An isoleucine on a loop of the target lies between a helix with exposed alanines and a strand whose backbone is open to pairing. Together they form the site for an 83-residue minibinder on a halobacterial output domain-containing protein from Natronomonas. Every structure and binding effect described here is computed, not measured.

Target sequence: MPERDLITATDETNVVRAQYEWSSTDPSTAVIEAVSAVVEREPTKIEPLYSTIDPDALNAAIRSGSDAATTVSFPFAGRRVTVHGTGEIAVRSGTQNFE

Starting binder: SAARRAAAFVEVEILALVRDPNGMAELTLRLDGRRIRIYPLANSKFLEDAAPGRPIRIRRDGDRVTLENNGIQQTTRYELIED

Co-folded model of the target and the binder:
């Protein structure tokens, strides 16, 4: 069960949200943690993030200070994941529609 | 009259693309008659097939733009290229 980084598993809008501090946690790590909790699988049991998006590039895009309001949205582990420069990760249900 | 709703994605031509070692890129496009520069992430599927002369999808989102390619979207600020 996720701890203080609050993941709300609800059916409101079919989105689970978690809040992070990018000064403390890499966005790539946060994506893996948030999705692992949503799909209820250990991080080692889901596809590697690299197969979809370069973790270093994701971290640079979110943390670089180029725009704190930057967002990146991509399919991962059958979910649509949106990472916000403000600290939020949103994991959307609707697994089959990530076309 | 209702044109102020969400902009639709349009297809534009990539004018220039320079990939940086940090996994980001410098991307130059023409949008609404103006040249703009954007610094998107470049690795993985997002821009793997991107090159000058190739299309990419973009829409305006207020004072930002959203790029879309290969199922990945990035919303970020852009710079107007002078004159």
């Amino acid at each position: 069960m996720p701890e203080r980084d609050l993941i709300t598993a609800t059916d409101e809008t079919n989105v689970v949200r978690a809040q992070y501090e990018w000064s403390s946690t890499d966005p790539s790590t946060a994506v893996i943690e948030a999705v692992s909790a949503v799909v209820e699988r250990e991080p080692t049991k889901i596809e590697p993030l690299y197969s979809t998006i370069d973790p270093d590039a994701l971290n640079a895009a979110i943390r670089s200070g180029s725009d704190a309001a930057t967002t990146v949205s991509f399919p991962f582990a059958g979910r649509r994941v949106t990472v916000h420069g403000t600290g939020e990760i949103a994991v959307r249900s609707g697994t089959q529609n990530f076309e | 009259s209702a044109a102020r709703r969400a902009a639709a994605f349009v297809e534009v031509e990539i004018l220039a693309l320079v990939r940086d070692p940090n996994g980001m890129a410098e991307l130059t496009l023409r949008l609404d008659g103006r040249r703009i520069r954007i610094y998107p992430l470049a690795n993985s599927k997002f821009l793997e097939d991107a090159a000058p002369g190739r299309p990419i999808r973009i829409r305006r989102d207020g004072d930002r733009v959203t790029l879309e390619n290969n199922g990945i979207q990035q919303t970020t600020r852009y710079e107007l290229i002078e004159d």

The binder's sixth strand pairs with the target's strand at Thr71 and Ser73, while binder Met24 and the loop around Leu41 cover the target's helix and Ile53. Each step mutates the current lead, and only improvements carry forward.

Step 1 combines M24G and T76V. Binder Met24 rests on target Ala60 and Ala61, while Thr76 grazes target Asp67 and Thr70. The model says the pair greatly weakens the interface. No reliable pose emerges; glycine probably uncovers the helix, but either mutation could be responsible.

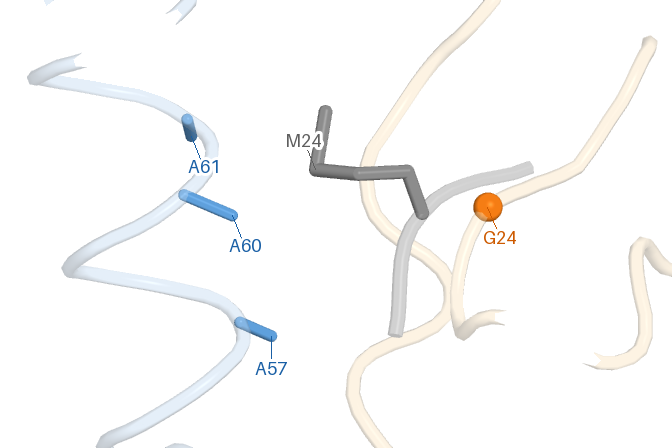
M24G near target Ala57, Ala60 and Ala61, with the old side chain gray, the new residue orange and the target blue. In every panel, a dashed line is a polar contact in that particular model; only those that persist from model to model count as bonds in the text.

Step 2 tries M24N with R64I, replacing the same methionine and an arginine that salt-bridges target Asp67 and touches Ala69. This form is predicted to perform worse than the current lead. Asn24 finds no steady partner and Ile64 only brushes Ala69, so lost packing and lost charge pairing may both contribute.

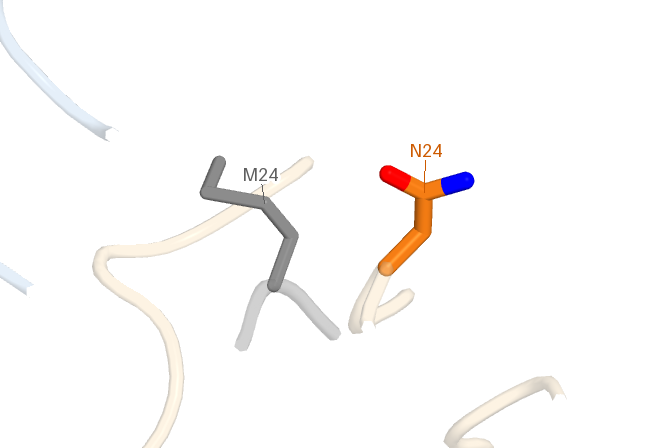
M24N, with the old binder laid onto the new pose and no target residue close enough to draw.

Step 3 makes L41Q and K45Y. Binder Leu41 nestles among target Ile53, Ala57, Ala61 and Val72; Lys45 skims target Ser51 and Thr52. Carrying both, the binder is expected to attach far less firmly. It has no dependable placement, plausibly because glutamine's amide suits this nonpolar patch poorly, though K45Y may share the blame.

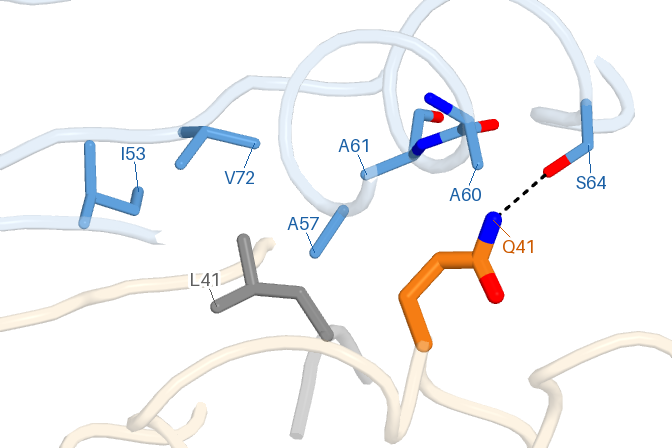
L41Q among target Ile53, Ala57, Ala61 and Val72.

Step 4 introduces Q74H in the pairing strand, where binder Gln74 lies against target Thr70 and Val72. Predicted binding moves upward, and Q74H joins the current lead. His74 keeps the Val72 contact, and its compact ring may fit there better than a flexible glutamine.

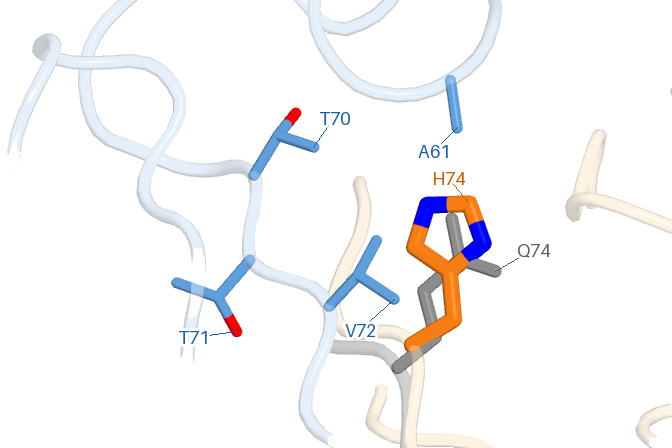
Q74H beside target Thr70, Thr71 and Val72.

Step 5 evaluates T76V alone, at a strand position lightly touching target Thr70. The result is a much looser predicted binder. Val76 has no stable contact, binder Asn43 loses its hydrogen bond to target Asp54, and Ser44 leaves target Ile53. Valine resembles threonine in size, so the hydroxyl probably matters.

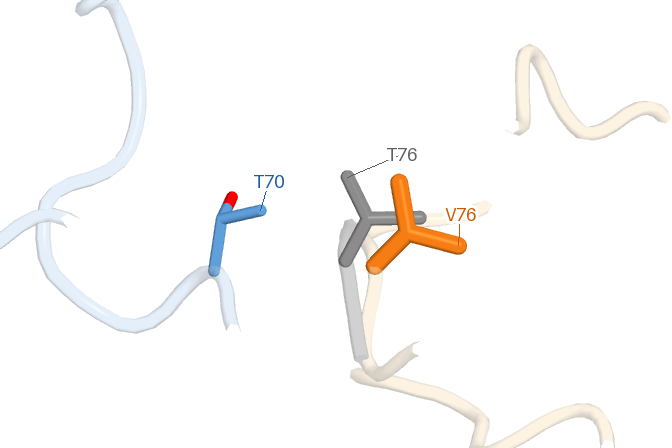
T76V beside target Thr70.

Step 6 brings S44N and R77F. In the current lead, binder Ser44 touches target Ile53 and Asp54 and hydrogen-bonds to the latter's backbone, while Arg77 has no steady partner. The computed outcome is a steep decline. Asn44 disengages and Phe77 meets target Asp67, suggesting a lost loop anchor, a poor match of ring and acid, or both.

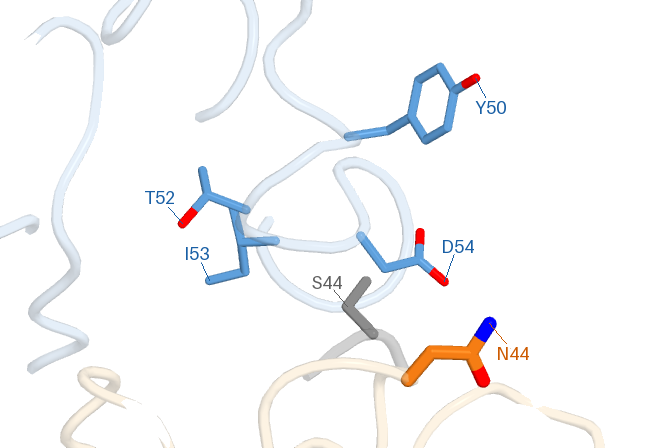
S44N near target Thr52, Ile53 and Asp54.

Step 7 makes R5S and F9S near the binder's N-terminus, where neither residue consistently reaches the target. The model says they weaken the interface. Neither serine engages the target, so the contacts leave this unexplained.

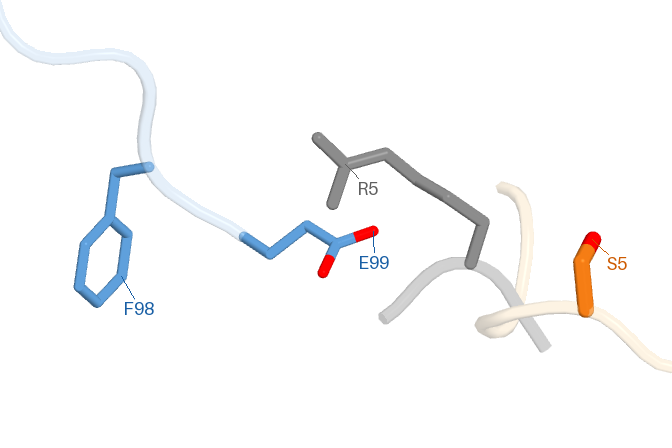
R5S with target Phe98 and Glu99.

Step 8 tries T75K. Binder Thr75 pairs backbone to backbone with target Thr71 and makes a further hydrogen bond to it. The lysine form performs far worse in the prediction. Backbone pairing survives, but the extra bond disappears and binder Leu41 leaves target Val72. Threonine's hydroxyl likely steadies the paired strands.

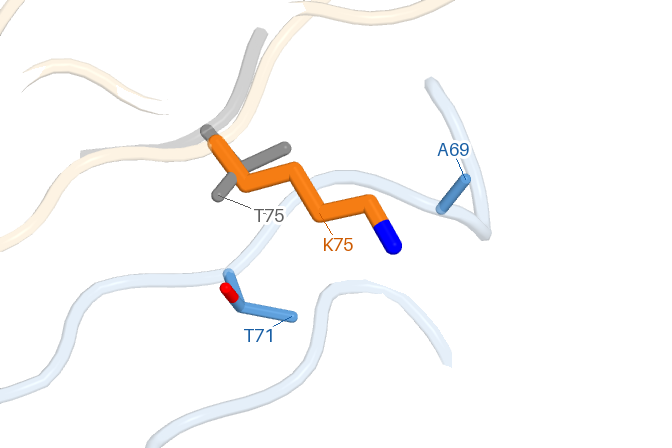
T75K beside target Ala69 and Thr71.

Step 9 pairs Q73R with H74R. Binder Gln73 shares backbone hydrogen bonding with target Ser73, and His74 leans on target Val72. With both arginines, the binder is expected to hold far less firmly. Its pose becomes uncertain, perhaps because adjacent long, charged side chains disturb the strand pairing.

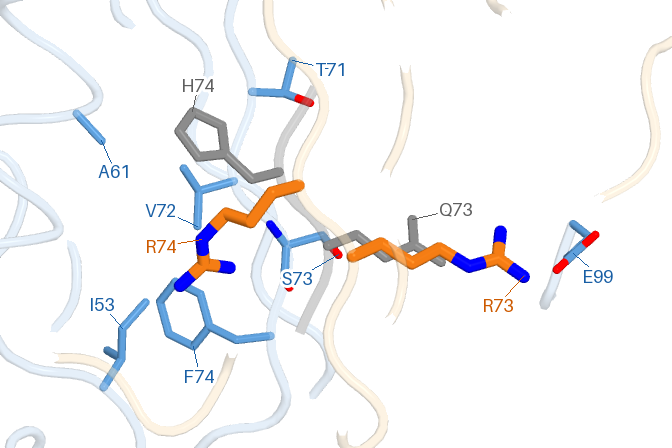
Q73R and H74R laid onto the earlier pose, near target Thr71, Val72 and Ser73.

Step 10 introduces G23N in the binder's second strand, where glycine just reaches target Ala57. Predicted binding stays about level, and the mutation is not kept. Asn23 contacts target Asp56 and Ala57, while binder Asn43 replaces Ser44 against target Ile53. Gains and losses may cancel.

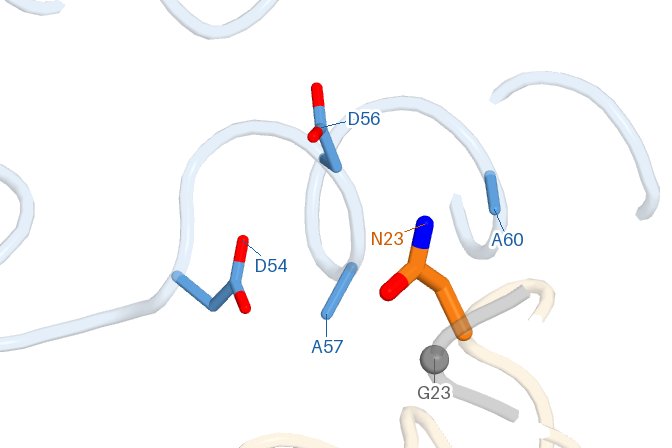
G23N near target Asp56, Ala57 and Ala60.

Step 11 evaluates N43D, at a binder loop residue that touches and hydrogen-bonds to target Asp54. The result is a tighter predicted binder, which becomes the current lead. Asp43 bonds to the Asp54 backbone and lies against target Ile53, which binder Ser44 releases. A carboxylate is a strong acceptor for a backbone NH, which may outweigh repulsion between the acids.

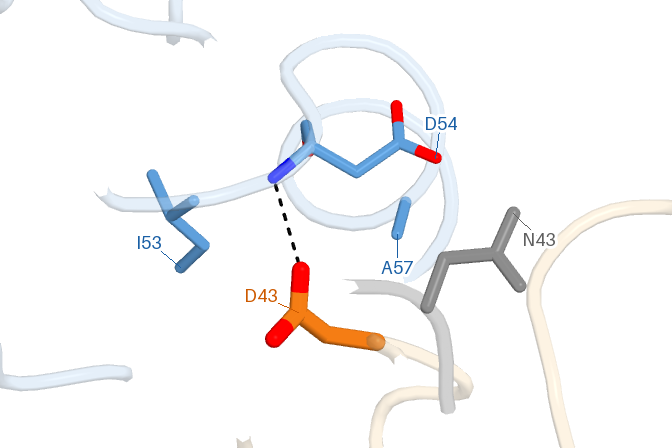
N43D beside target Ile53, Asp54 and Ala57.

Step 12 brings G23P and Q73K. Binder Gly23 skims target Ala57 and Ala60, and Gln73 pairs with target Ser73. Modelled binding declines sharply, and no convincing pose remains. Proline may distort its strand, or position 73 may tolerate positive charge poorly, as step 9 would also allow.

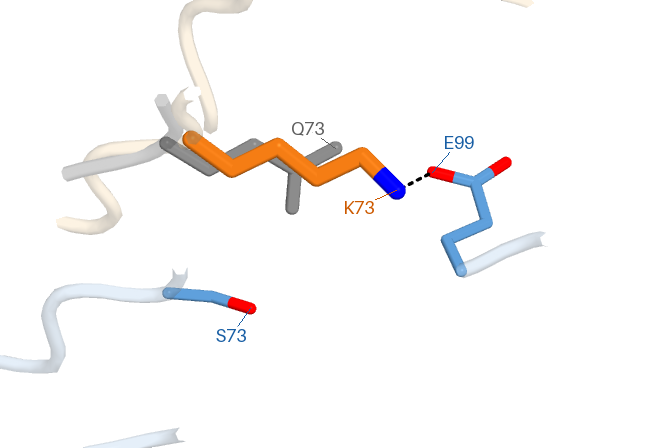
Q73K with target Ser73 and Glu99.

Step 13 makes I72H, where the binder's pairing strand lightly meets target Thr52, Val72, Ser73 and Phe74. The model says this greatly weakens the interface. The binder cannot be placed reliably, suggesting that isoleucine's nonpolar bulk or preference for strands matters more than its faint contacts imply.

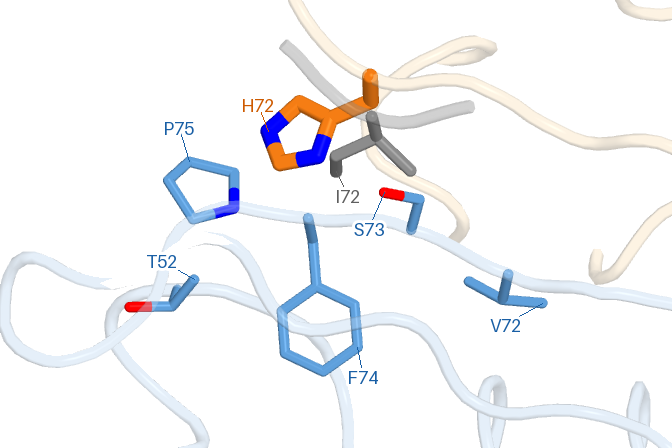
I72H laid onto the earlier pose, near target Thr52, Val72 and Phe74.

Step 14 combines N22D and L41M. Binder Asn22 grazes target Ala60, while Leu41 covers target Ile53, Ala57 and Ala61. This form is predicted to perform worse than the current lead. Asp22 stays peripheral and Met41 additionally reaches target Val72, but binder Asp43 now sits close to target Asp54. Repulsion between those like charges may outweigh the added packing.

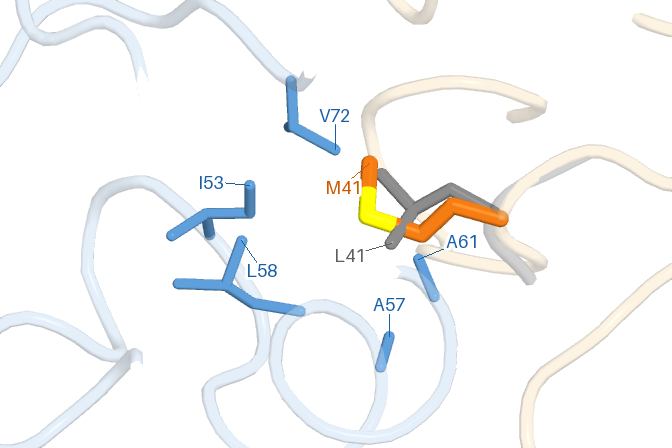
L41M among target Ile53, Ala57, Ala61 and Val72.

Step 15 tries A42S with D43N. Binder Ala42 brushes target Ala57, and Asp43 holds target Ile53 and the Asp54 backbone. The variant is expected to attach less firmly. Ser42 makes no lasting contact, and Asn43 touches Ile53 and Asp54 without the backbone bond, a plausible source of the loss.

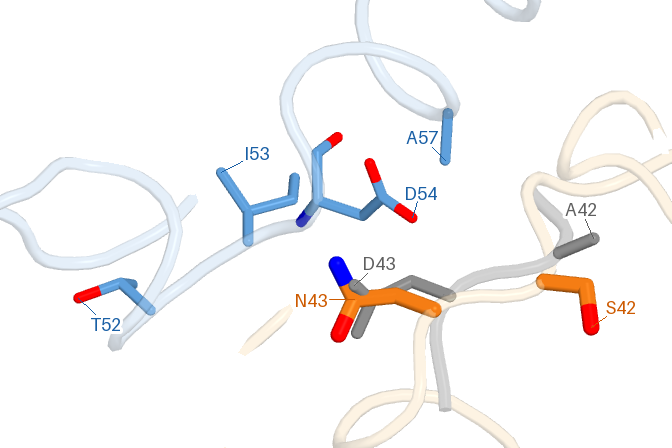
A42S and D43N near target Ile53, Asp54 and Ala57.

Step 16 makes P40G in the binder's loop and V65A in its fifth strand; neither original residue steadily contacts the target. Predicted binding rises, and both mutations carry forward. Gly40 grazes target Ala61, while Ala65 remains uninvolved. Elsewhere, binder Met24 reaches target Ser64, His74 hydrogen-bonds to the target's Thr71 backbone, and Thr76 bonds to target Thr70. A freer loop or altered internal packing may let the binder settle better.

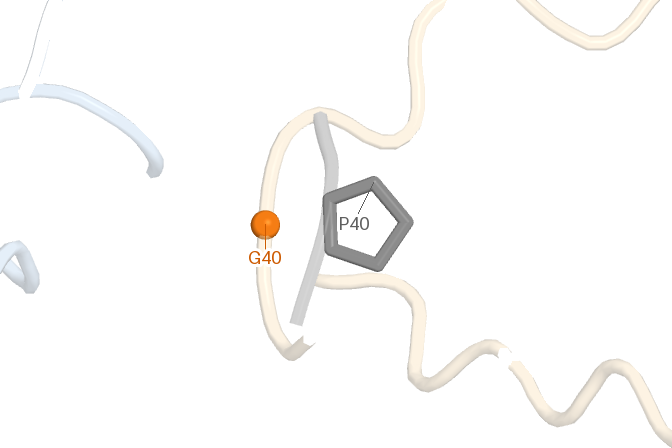
P40G, with no target residue close enough to draw.

Step 17 evaluates G40A with D43N, replacing the glycine near target Ala61 and the aspartate bonded to the target's Asp54 backbone. The result is a much looser computed binder. Ala40 has no steady contact and Asn43 keeps only target Ile53, while binder Met24 and His74 lose their newly gained contacts. Both loop shape and the missing backbone bond could contribute.

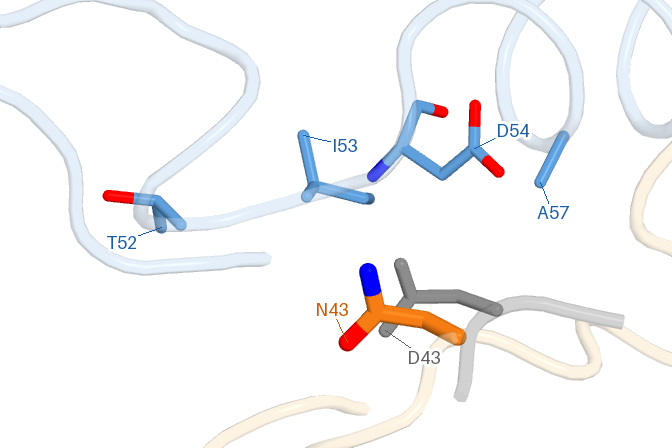
D43N near target Ile53, Asp54 and Ala57.

Step 18 brings L41E and T75S. Binder Leu41 sits on target Ile53, Ala57 and Ala61, and Thr75 hydrogen-bonds with target Thr71. The predicted outcome is a large decline, with no trustworthy pose. Burying a charge in the nonpolar patch is the likelier cause, although the serine is not tested alone.

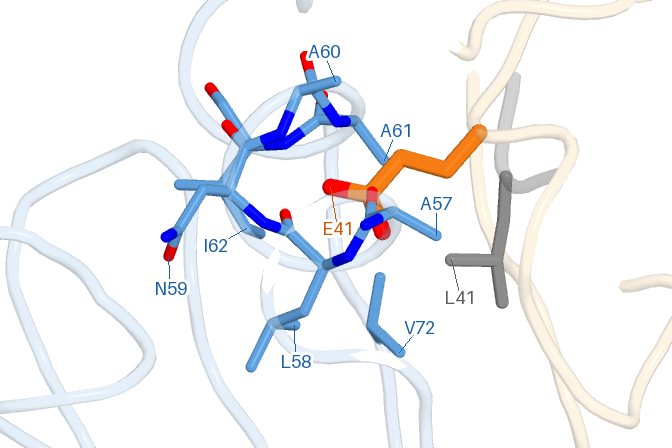
L41E laid onto the earlier pose, near target Ala57, Ala61 and Val72.

The best design is the lead from step 16, carrying P40G, N43D, V65A and Q74H. It is predicted to bind far better than the starting binder, with a confidently modelled interface.

Final binder: SAARRAAAFVEVEILALVRDPNGMAELTLRLDGRRIRIYGLADSKFLEDAAPGRPIRIRRDGDRATLENNGIQHTTRYELIED

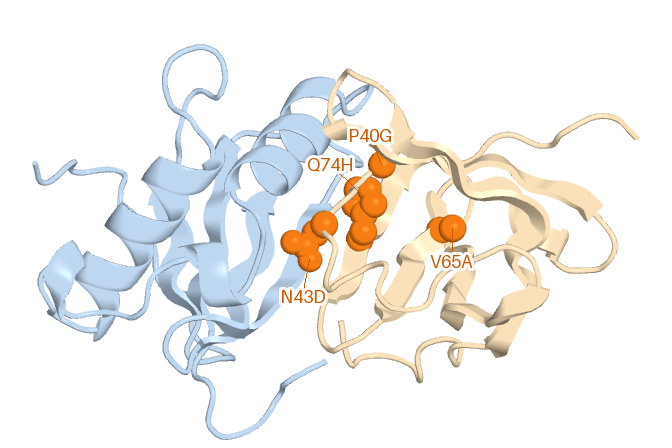
The whole final complex, with the target pale blue, the binder pale orange and side chains that differ from the start as orange spheres.

For this target, the predictions favor a binder strand paired with target Thr71 and Ser73. Along it, they prefer a nonpolar Ile72, a His74 ring against target Val72, and hydroxyl-bearing threonines at 75 and 76, which hydrogen-bond to target Thr71 and Thr70. At the strand's ends, the backbone of binder Gly71 bonds to target Arg80, and binder Arg77 forms a salt bridge with target Asp67.

Across the target's helix and Ile53, the predictions favor nonpolar cover from binder Met24 and Leu41, with Asp43 accepting a hydrogen bond from the target's Asp54 backbone. Small residues at binder positions 40 and 65 are favored as a pair, their separate roles unknown. The clearest mutations to avoid are I72H, T75K and T76V, each unfavorable alone. Paired mutations also caution against polar replacements at 24 or 41, positive charges at 73 and 74, and bringing an acid too near the side chain of target Asp54.